The target was SsrA-binding protein from Betaproteobacteria.

Target sequence: MTAPNPAQSGPRQRETRTVVDNRQARHLYFIEDTFEAGLMLRGWEVKAILAGQATFNGGSAFIRLKDGEAFVESLTITPLAQARKGLLEELEPTRPRQLLLNKAELRKLERRVDERGYTVVPLALTYTRKLKLNIGLAKGKKLHDKRDTVRQRDQQRDLARELKAA

Starting binder sequence: SERDRRRKRRLERIARMLLMLAGRVDMPRERLRRIRGFANGEFRGTAAELKAAIEELFAEYLRISEADVAAQQ

Predicted structure:
């Protein structure tokens, strides 16, 4: 005894929406191939992402590939107030998150990142019935914007400082 | 030693920073593979050796980055 929901008369009821977009990555890189990956997420992380409280840190997020595994690094998820009842370190807002890709996809990505100038970057968090991460094979663009040049020089200085201290 | 391992983990994080920067310029493929290996903890030498390797790659990155900026001027 259920009436049809008019909101579900659209195409196939499995429309994908972009929850968080990595616009800086598309500005910084040519994207050649894209892949859809699952993510191993905690319950509080899912809720926070769906509320729009995730960032790719100005394009700093990247994909680490090692030993047949893939992780998204430098993805920061800011906990919702309800989840922050304990210590923030217990929530680990910027922990690496393992990606779920099939073996063929992992092998292709590993081979392609050895090619000239390629890296793997996150492009978007999307949602249908589960959160997914779109990732892309990316090659850096030349810098055209003076604000990007200044930001890059600041990052270069930060790295130099960290390296000397290490 | 445990101190050497802690230092290497710090340097691995620094290599991740370098990988992000180097991926944005025309860095040779072989160099990007080395940086990625460092970031993934694949380096077997001492922390001092890892630091020197990262310093060399950072210097190369800076040369390429500065050449790119000059060409845009």
């Amino acid at each position: 005894m259920t009436a049809p929901n008019p909101a579900q008369s659209g195409p196939r009821q499995r429309e994908t929406r972009t929850v968080v977009d990595n616009r800086q990555a598309r500005h910084l890189y040519f994207i050649e191939d894209t892949f859809e990956a699952g993510l191993m997420l905690r319950g509080w992380e899912v809720k926070a992402i769906l509320a729009g409280q995730a960032t790719f840190n100005g394009g700093s997020a990247f994909i680490r590939l090692k030993d047949g595994e893939a992780f998204v690094e430098s993805l920061t998820i800011t906990p919702l107030a309800q989840a922050r009842k304990g210590l923030l370190e217990e929530l680990e807002p910027t922990r690496p998150r393992q990606l779920l890709l099939n073996k063929a996809e992992l092998r292709k990505l590993e081979r392609r990142v050895d090619e000239r100038g390629y890296t793997v970057v996150p492009l978007a968090l999307t949602y249908t019935r589960k959160l997914k991460l779109n990732i892309g094979l990316a090659k850096g663009k030349k810098l055209h914007d003076k604000r990007d040049t200044v930001r890059q020089r600041d990052q270069q200085r930060d790295l130099a400082r960290e390296l000397k201290a290490a | 030693s445990e101190r050497d391992r802690r230092r290497k983990r710090r340097l691995e994080r620094i290599a991740r920073m370098l990988l992000m920067l180097a991926g944005r310029v025309d860095m040779p493929r072989e160099r990007l593979r080395r940086i990625r290996g460092f970031a993934n903890g694949e380096f077997r030498g001492t922390a001092a050796e890892l630091k020197a390797a990262i310093e060399e790659l950072f210097a190369e990155y800076l040369r390429i980055s500065e050449a790119d900026v000059a060409a845009q001027q």

All structures and changes in binding described here were computed, and none was checked by measurement.

## Step 1: Arg29Lys

Arg29, in the binder's second helix, lay against target Arg116. Replacing it with lysine left predicted binding essentially unchanged, and the starting design remained the parent. Lys29 rested on target Asp114 instead, apparently trading one contact for another of similar value.

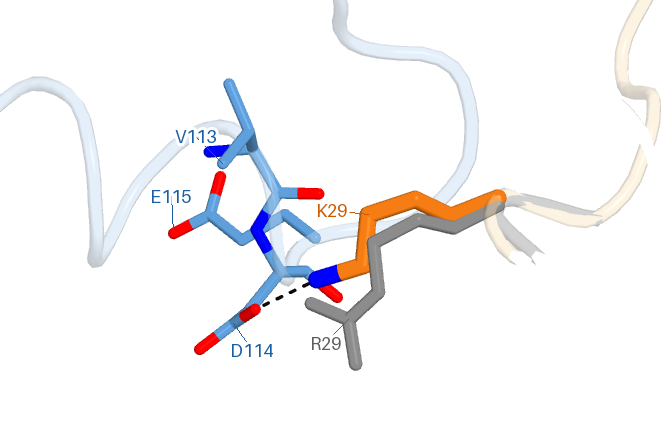
Arg29Lys near target Val113, Asp114 and Glu115, with the old binder overlaid on the new pose (old side chain gray, new one orange, target residues blue). Here and below, any dashes link polar atoms that lie close in one sampled model; the description keeps to bonds found in a majority of the models.

## Step 2: Leu18Ile

Leu18, in the first helix, was in hydrophobic contact with target Leu159. The edit made little difference to predicted affinity and was not kept. Ile18 only grazed Leu159, and contacts lost along the first helix may have been offset by new ones at the end of the target chain.

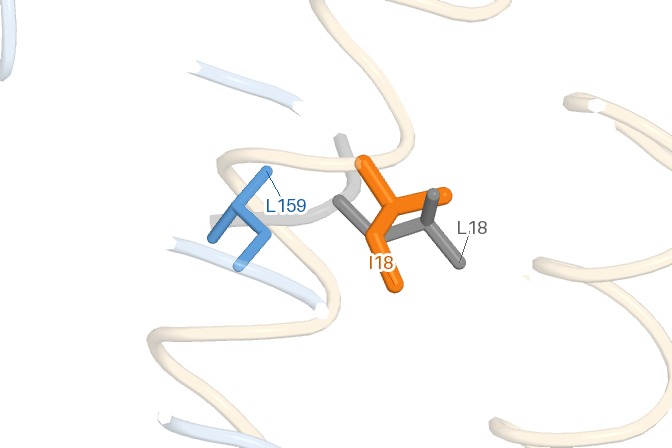
Leu18Ile beside target Leu159.

## Step 3: Arg7Phe and Arg36Gln

Arg7, in the first helix, brushed target Ala166. Arg36, in the second, lay against target Val113 and hydrogen-bonded to the backbone of Val113 and Tyr118. Predicted binding was reduced, so the parent stood. The complex could not be modelled reliably. Arg36 had more to lose, but the two edits could not be separated.

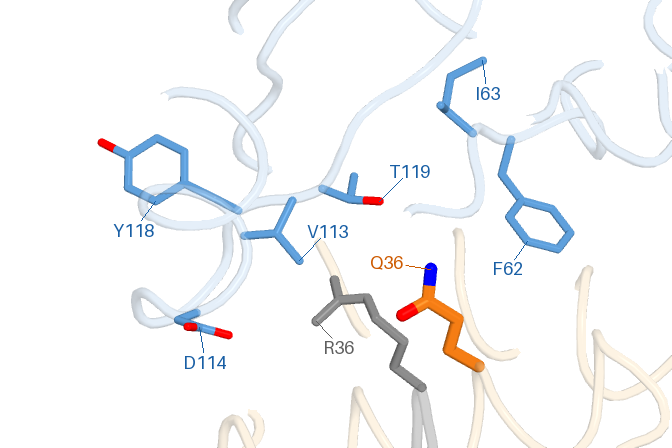
Arg36Gln near target Phe62, Val113, Tyr118 and Thr119.

## Step 4: Phe58Ile

Phe58, in the third helix, sat against Gln156, Leu159, Ala160 and Leu163 of the target's C-terminal helix. Isoleucine was predicted to weaken binding and was discarded. No dependable pose emerged, but the smaller, branched side chain probably could not cover the surface spanned by the ring.

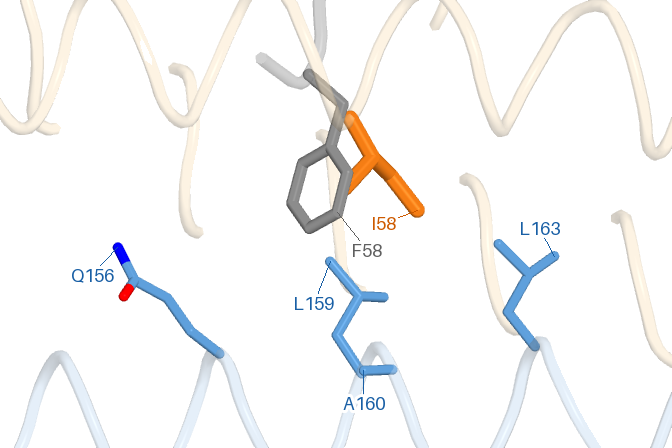
Phe58Ile with target Gln156, Leu159, Ala160 and Leu163.

## Step 5: Glu42Ala

Glu42, in a binder loop, had no consistent contact with the target. With alanine there, predicted binding was about the same, and the parent was retained. Ala42 also stayed clear of the target, suggesting that this side chain contributed little.

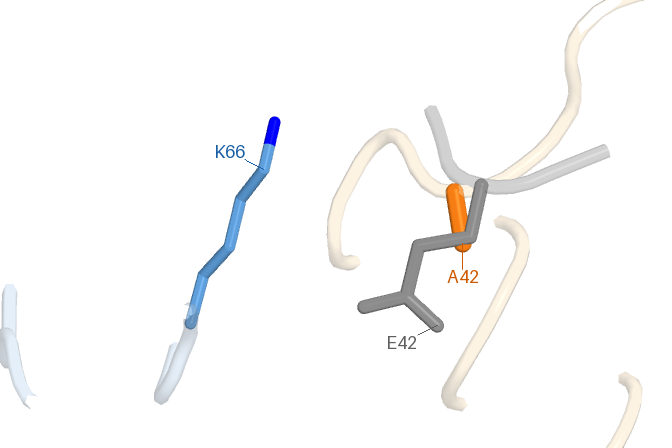
Glu42Ala near target Lys66.

## Step 6: Gly23Pro

Gly23, late in the first helix, formed a main-chain hydrogen bond with target Gly140. Predicted affinity held roughly level, and the edit was dropped. Pro23 lacked that bond but touched target Thr119, while binder Met17 and Met20 gained contacts. The gains and the loss may have cancelled.

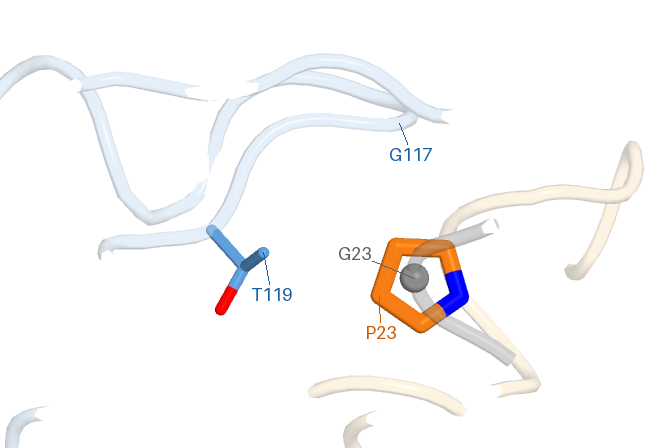
Gly23Pro near target Gly117 and Thr119.

## Step 7: Arg29Asp, Arg33Ser and Glu42Lys

Arg29 lay against target Arg116, nearby Arg33 hydrogen-bonded to the backbone of target Asp114, and Glu42 had no steady partner. Together the edits left predicted binding largely unchanged, and none was kept. Asp29 still met Arg116, whereas Ser33 and Lys42 made no lasting contact. The Arg33 bond therefore seemed dispensable in this combination.

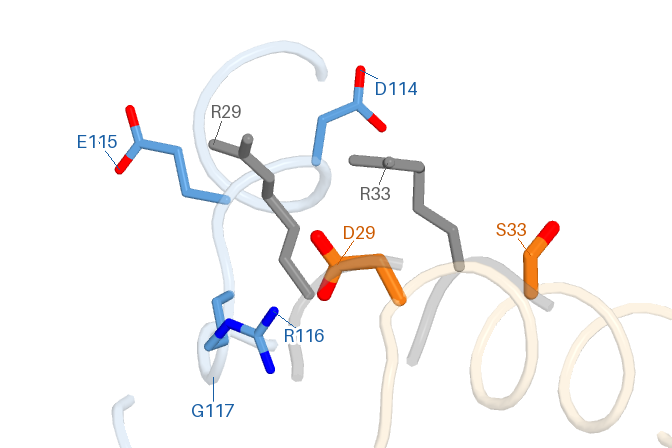
Arg29Asp and Arg33Ser beside target Asp114, Glu115, Arg116 and Gly117.

## Step 8: Arg29Glu

This edit reversed the charge of the binder residue resting on target Arg116. Predicted affinity hardly moved, and the parent stayed. Glu29 kept the contact and added a salt bridge to Arg116. Exposed salt bridges often yield little, because both charges give up favorable interactions with water, and that may have applied here.

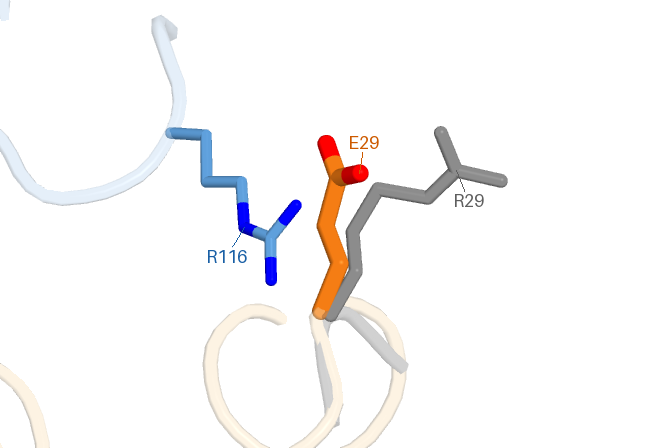
Arg29Glu beside target Arg116, with the old binder overlaid on the new pose.

## Step 9: Met17Arg, Arg24Asn and Ser65Tyr

In the first helix, Met17 touched target Leu159, while Arg24 lay against target Leu28 and Tyr29 and hydrogen-bonded to Gln155. Ser65, in the third helix, hydrogen-bonded to target Gln152 and Gln156. Predicted binding was improved, and this design became the parent.

Arg17 retained Leu159 and formed a salt bridge with target Glu162, which binder Arg10 gave up. Asn24 made only glancing contacts. Tyr65 spread across target Leu143, Gln152, Arg153 and Gln156, and binder Glu66 gained a salt bridge to Arg153. The broader cover from the ring plausibly helped, although no edit was isolated.

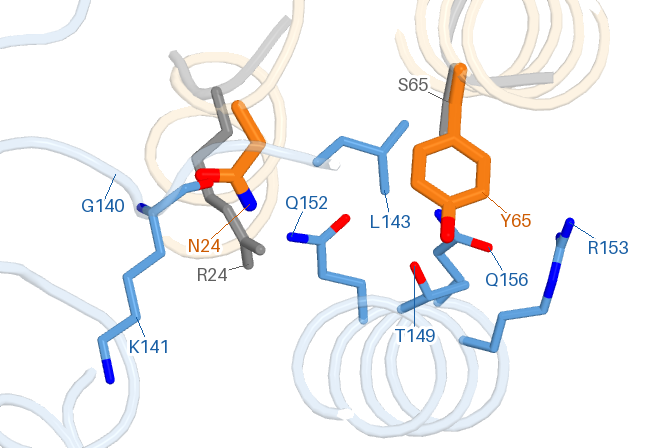
Arg24Asn and Ser65Tyr near target Gly140, Lys141, Leu143, Gln152, Arg153 and Gln156, with the old binder overlaid on the new pose.

## Step 10: Gly23Leu

In the new parent, Gly23 only skimmed target Gly117. Predicted affinity rose with leucine, which was carried forward. Leu23 settled against target Tyr29 and Thr119, binder Met20 gained contact with target Phe62, and binder Asn24 bonded to the backbone of target Leu28. Leucine probably filled a space that glycine left empty, reaching Tyr29 as proline had not.

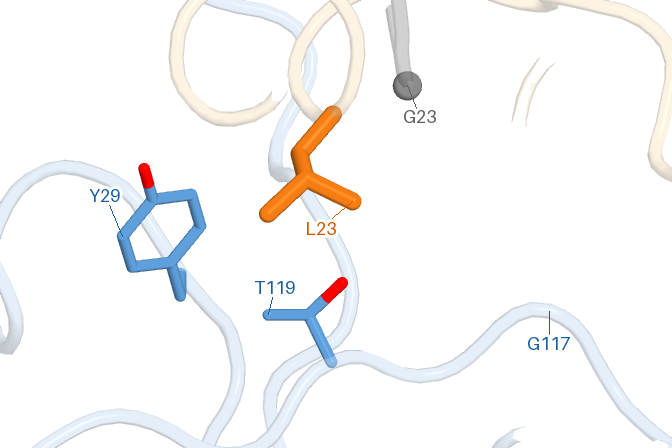
Gly23Leu with target Tyr29, Gly117 and Thr119.

## Step 11: Leu18Ile and Asp26Asn

Leu18 contacted target Leu159, and Asp26, in the loop after the first helix, formed a salt bridge with target Lys142. The pair was predicted to strengthen binding and entered the parent. Ile18 maintained the Leu159 contact, whereas Asn26 only brushed Lys142. These contacts did not explain the gain. Leu18Ile alone had been neutral, but in a different parent, so neither edit could be credited.

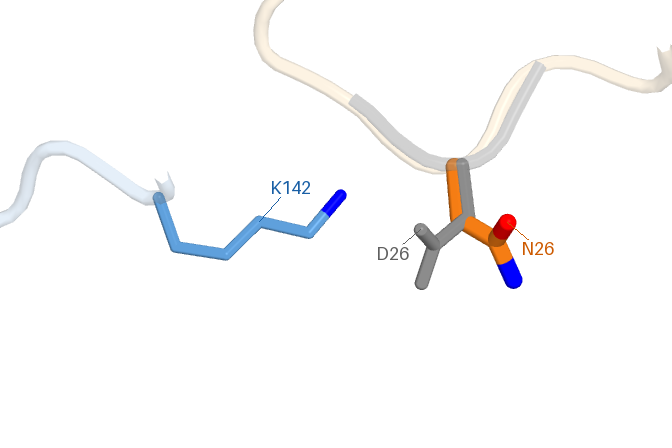
Asp26Asn beside target Lys142.

## Step 12: Arg36Met and Leu62Phe

Arg36 lay against target Val113, and Leu62, in the third helix, against target Gln156. Predicted affinity fell sharply, and both edits were rejected. Met36 moved to target Phe62, while the binder's new phenylalanine stayed on Gln156. Binder residues 18, 20 and 23 lost their contacts with target Leu159, Phe62 and Thr119, respectively, suggesting a shifted first helix. As in step 3, replacing Arg36 accompanied a decline, but again alongside another edit.

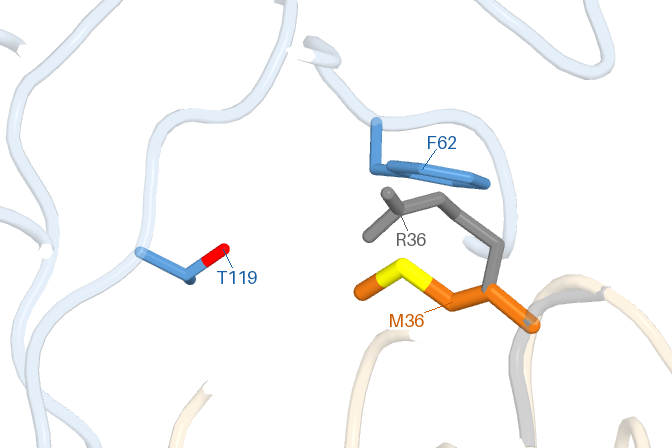
Arg36Met near target Phe62 and Thr119, with the old binder overlaid on the new pose.

## Step 13: Leu23Glu, Tyr65Phe and Gln72Ala

Leu23 sat against target Tyr29 and Thr119. Tyr65 covered target Gln152, Arg153 and Gln156 and hydrogen-bonded to Gln152, while Gln72, near the binder's C-terminus, touched target His144. Predicted binding was reduced, and the parent was kept. Glu23 and Ala72 had no stable contacts. Phe65 preserved the ring contacts and added target Thr149, but lacked the hydrogen bond. Losing the hydrophobic contact at position 23 was a plausible cause, though any of the edits could have contributed.

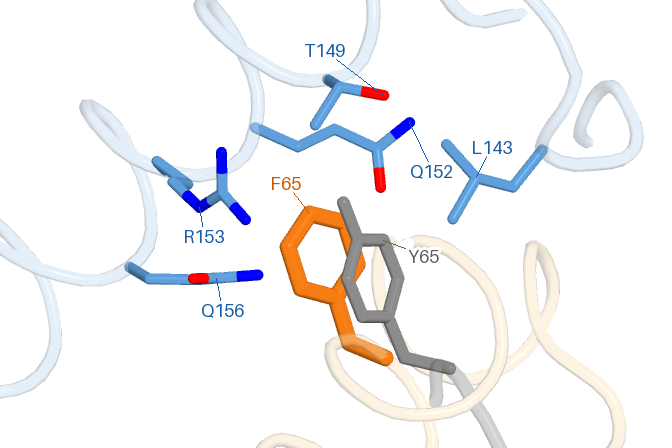
Tyr65Phe with target Leu143, Thr149, Gln152, Arg153 and Gln156.

## Step 14: Tyr65Asn

This edit placed a small amide where Tyr65 lay across target Gln152, Arg153 and Gln156. It was predicted to weaken binding greatly and was not adopted. Asn65 scarcely reached the two glutamines, and binder Glu66 lost its salt bridge to Arg153. The single edit indicated that this polar stretch favored a broad ring, probably because the carbon portions of glutamine and arginine offer a surface to pack against.

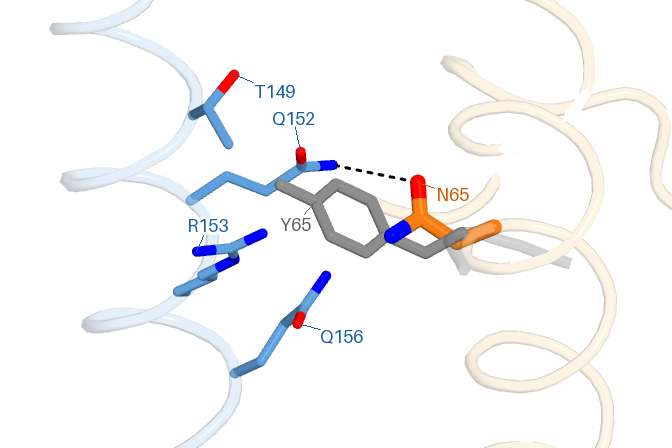
Tyr65Asn near target Thr149, Gln152, Arg153 and Gln156.

## Step 15: Arg29Glu

In this parent, Arg29 touched target Arg116 and hydrogen-bonded to the backbone of target Glu115. Predicted binding was improved, and Glu29 was carried forward. It bonded to the backbone of target Gly117, binder Arg36 gained hydrogen bonds to Gly117 and Thr119, and binder Ala39 met target Phe62. The same edit had been neutral in step 8 despite a salt bridge, so the benefit probably came from how the second helix seated in this parent rather than from charge alone.

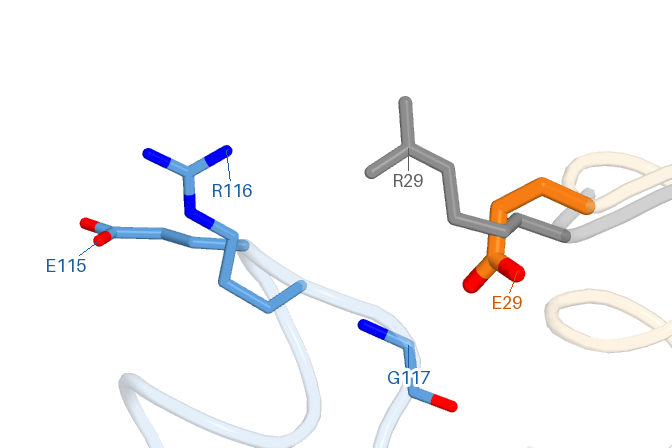
Arg29Glu beside target Glu115, Arg116 and Gly117.

## Step 16: Ala48Asp

Ala48, in the third helix, made no regular contact with the target. Aspartate produced no appreciable change in predicted binding and was not retained. Asp48 likewise found no partner, consistent with a position outside the interface.

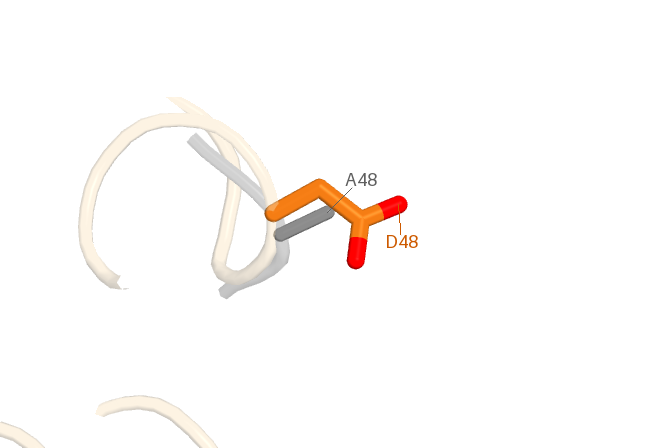
Ala48Asp, with no target residue close enough to be drawn.

## Step 17: Arg34Glu

Arg34, in the second helix, had no persistent target contact. On reversal of its charge, predicted affinity rose, and the edit was kept. Glu34 did not engage the target either, but binder Leu21 and Tyr61 gained hydrogen bonds to target Gln152, and binder Asn24 a main-chain bond to target Leu143. Any effect was presumably indirect, perhaps through reduced repulsion between two proteins rich in basic residues, although the added negative charge in step 16 had not helped.

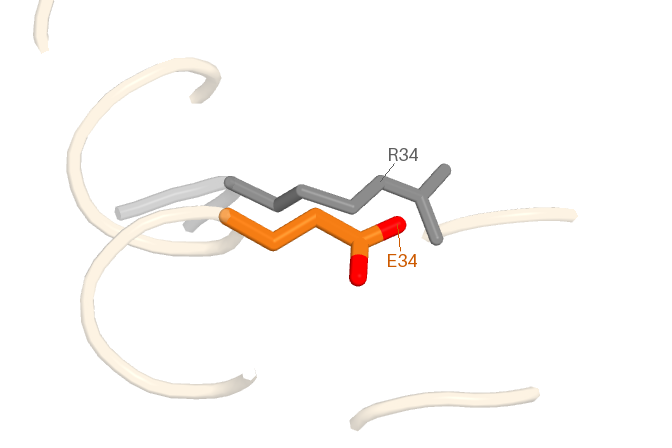
Arg34Glu, with no target residue close enough to be drawn.

## Final design and target preferences

The design from step 17 was the best overall, with a confidently modelled interface and predicted binding greatly improved over the start. It carried Met17Arg, Leu18Ile, Gly23Leu, Arg24Asn, Asp26Asn, Arg29Glu, Arg34Glu and Ser65Tyr.

Final binder sequence: SERDRRRKRRLERIARRILMLALNVNMPEERLREIRGFANGEFRGTAAELKAAIEELFAEYLRIYEADVAAQQ

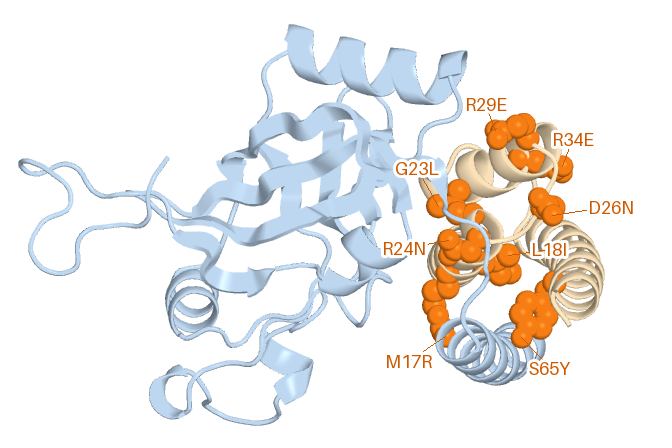
The whole final complex, with the target pale blue, the binder pale orange and the side chains that differ from the start as orange spheres.

The predictions favored broad cover of the target's C-terminal helix. The clearest preferences were for aromatic rings: binder Phe58 over target Gln156, Leu159, Ala160 and Leu163, and binder Tyr65 over target Thr149, Gln152, Arg153 and Gln156. Binder Ile14, Ile18 and Ile54 added hydrophobic contacts. Salt bridges from binder Arg17 to target Glu162 and binder Glu66 to target Arg153 accompanied them, though neither was tested alone.

On the adjoining face, the predictions favored leucine at binder position 23, against target Tyr29 and Thr119. Binder Leu19, Met20 and Ala39 covered target Phe62, and binder Arg36 hydrogen-bonded to target Gly117, Tyr118 and Thr119. Glutamate helped at binder positions 29 and 34, at 29 only in the later parent, while positions 42 and 48 tolerated the edits tried.

The predictions argued most directly against replacing the rings at binder positions 58 and 65 with smaller side chains. On weaker evidence from combined edits, they also disfavored removing Arg36 or placing an acidic residue at position 23.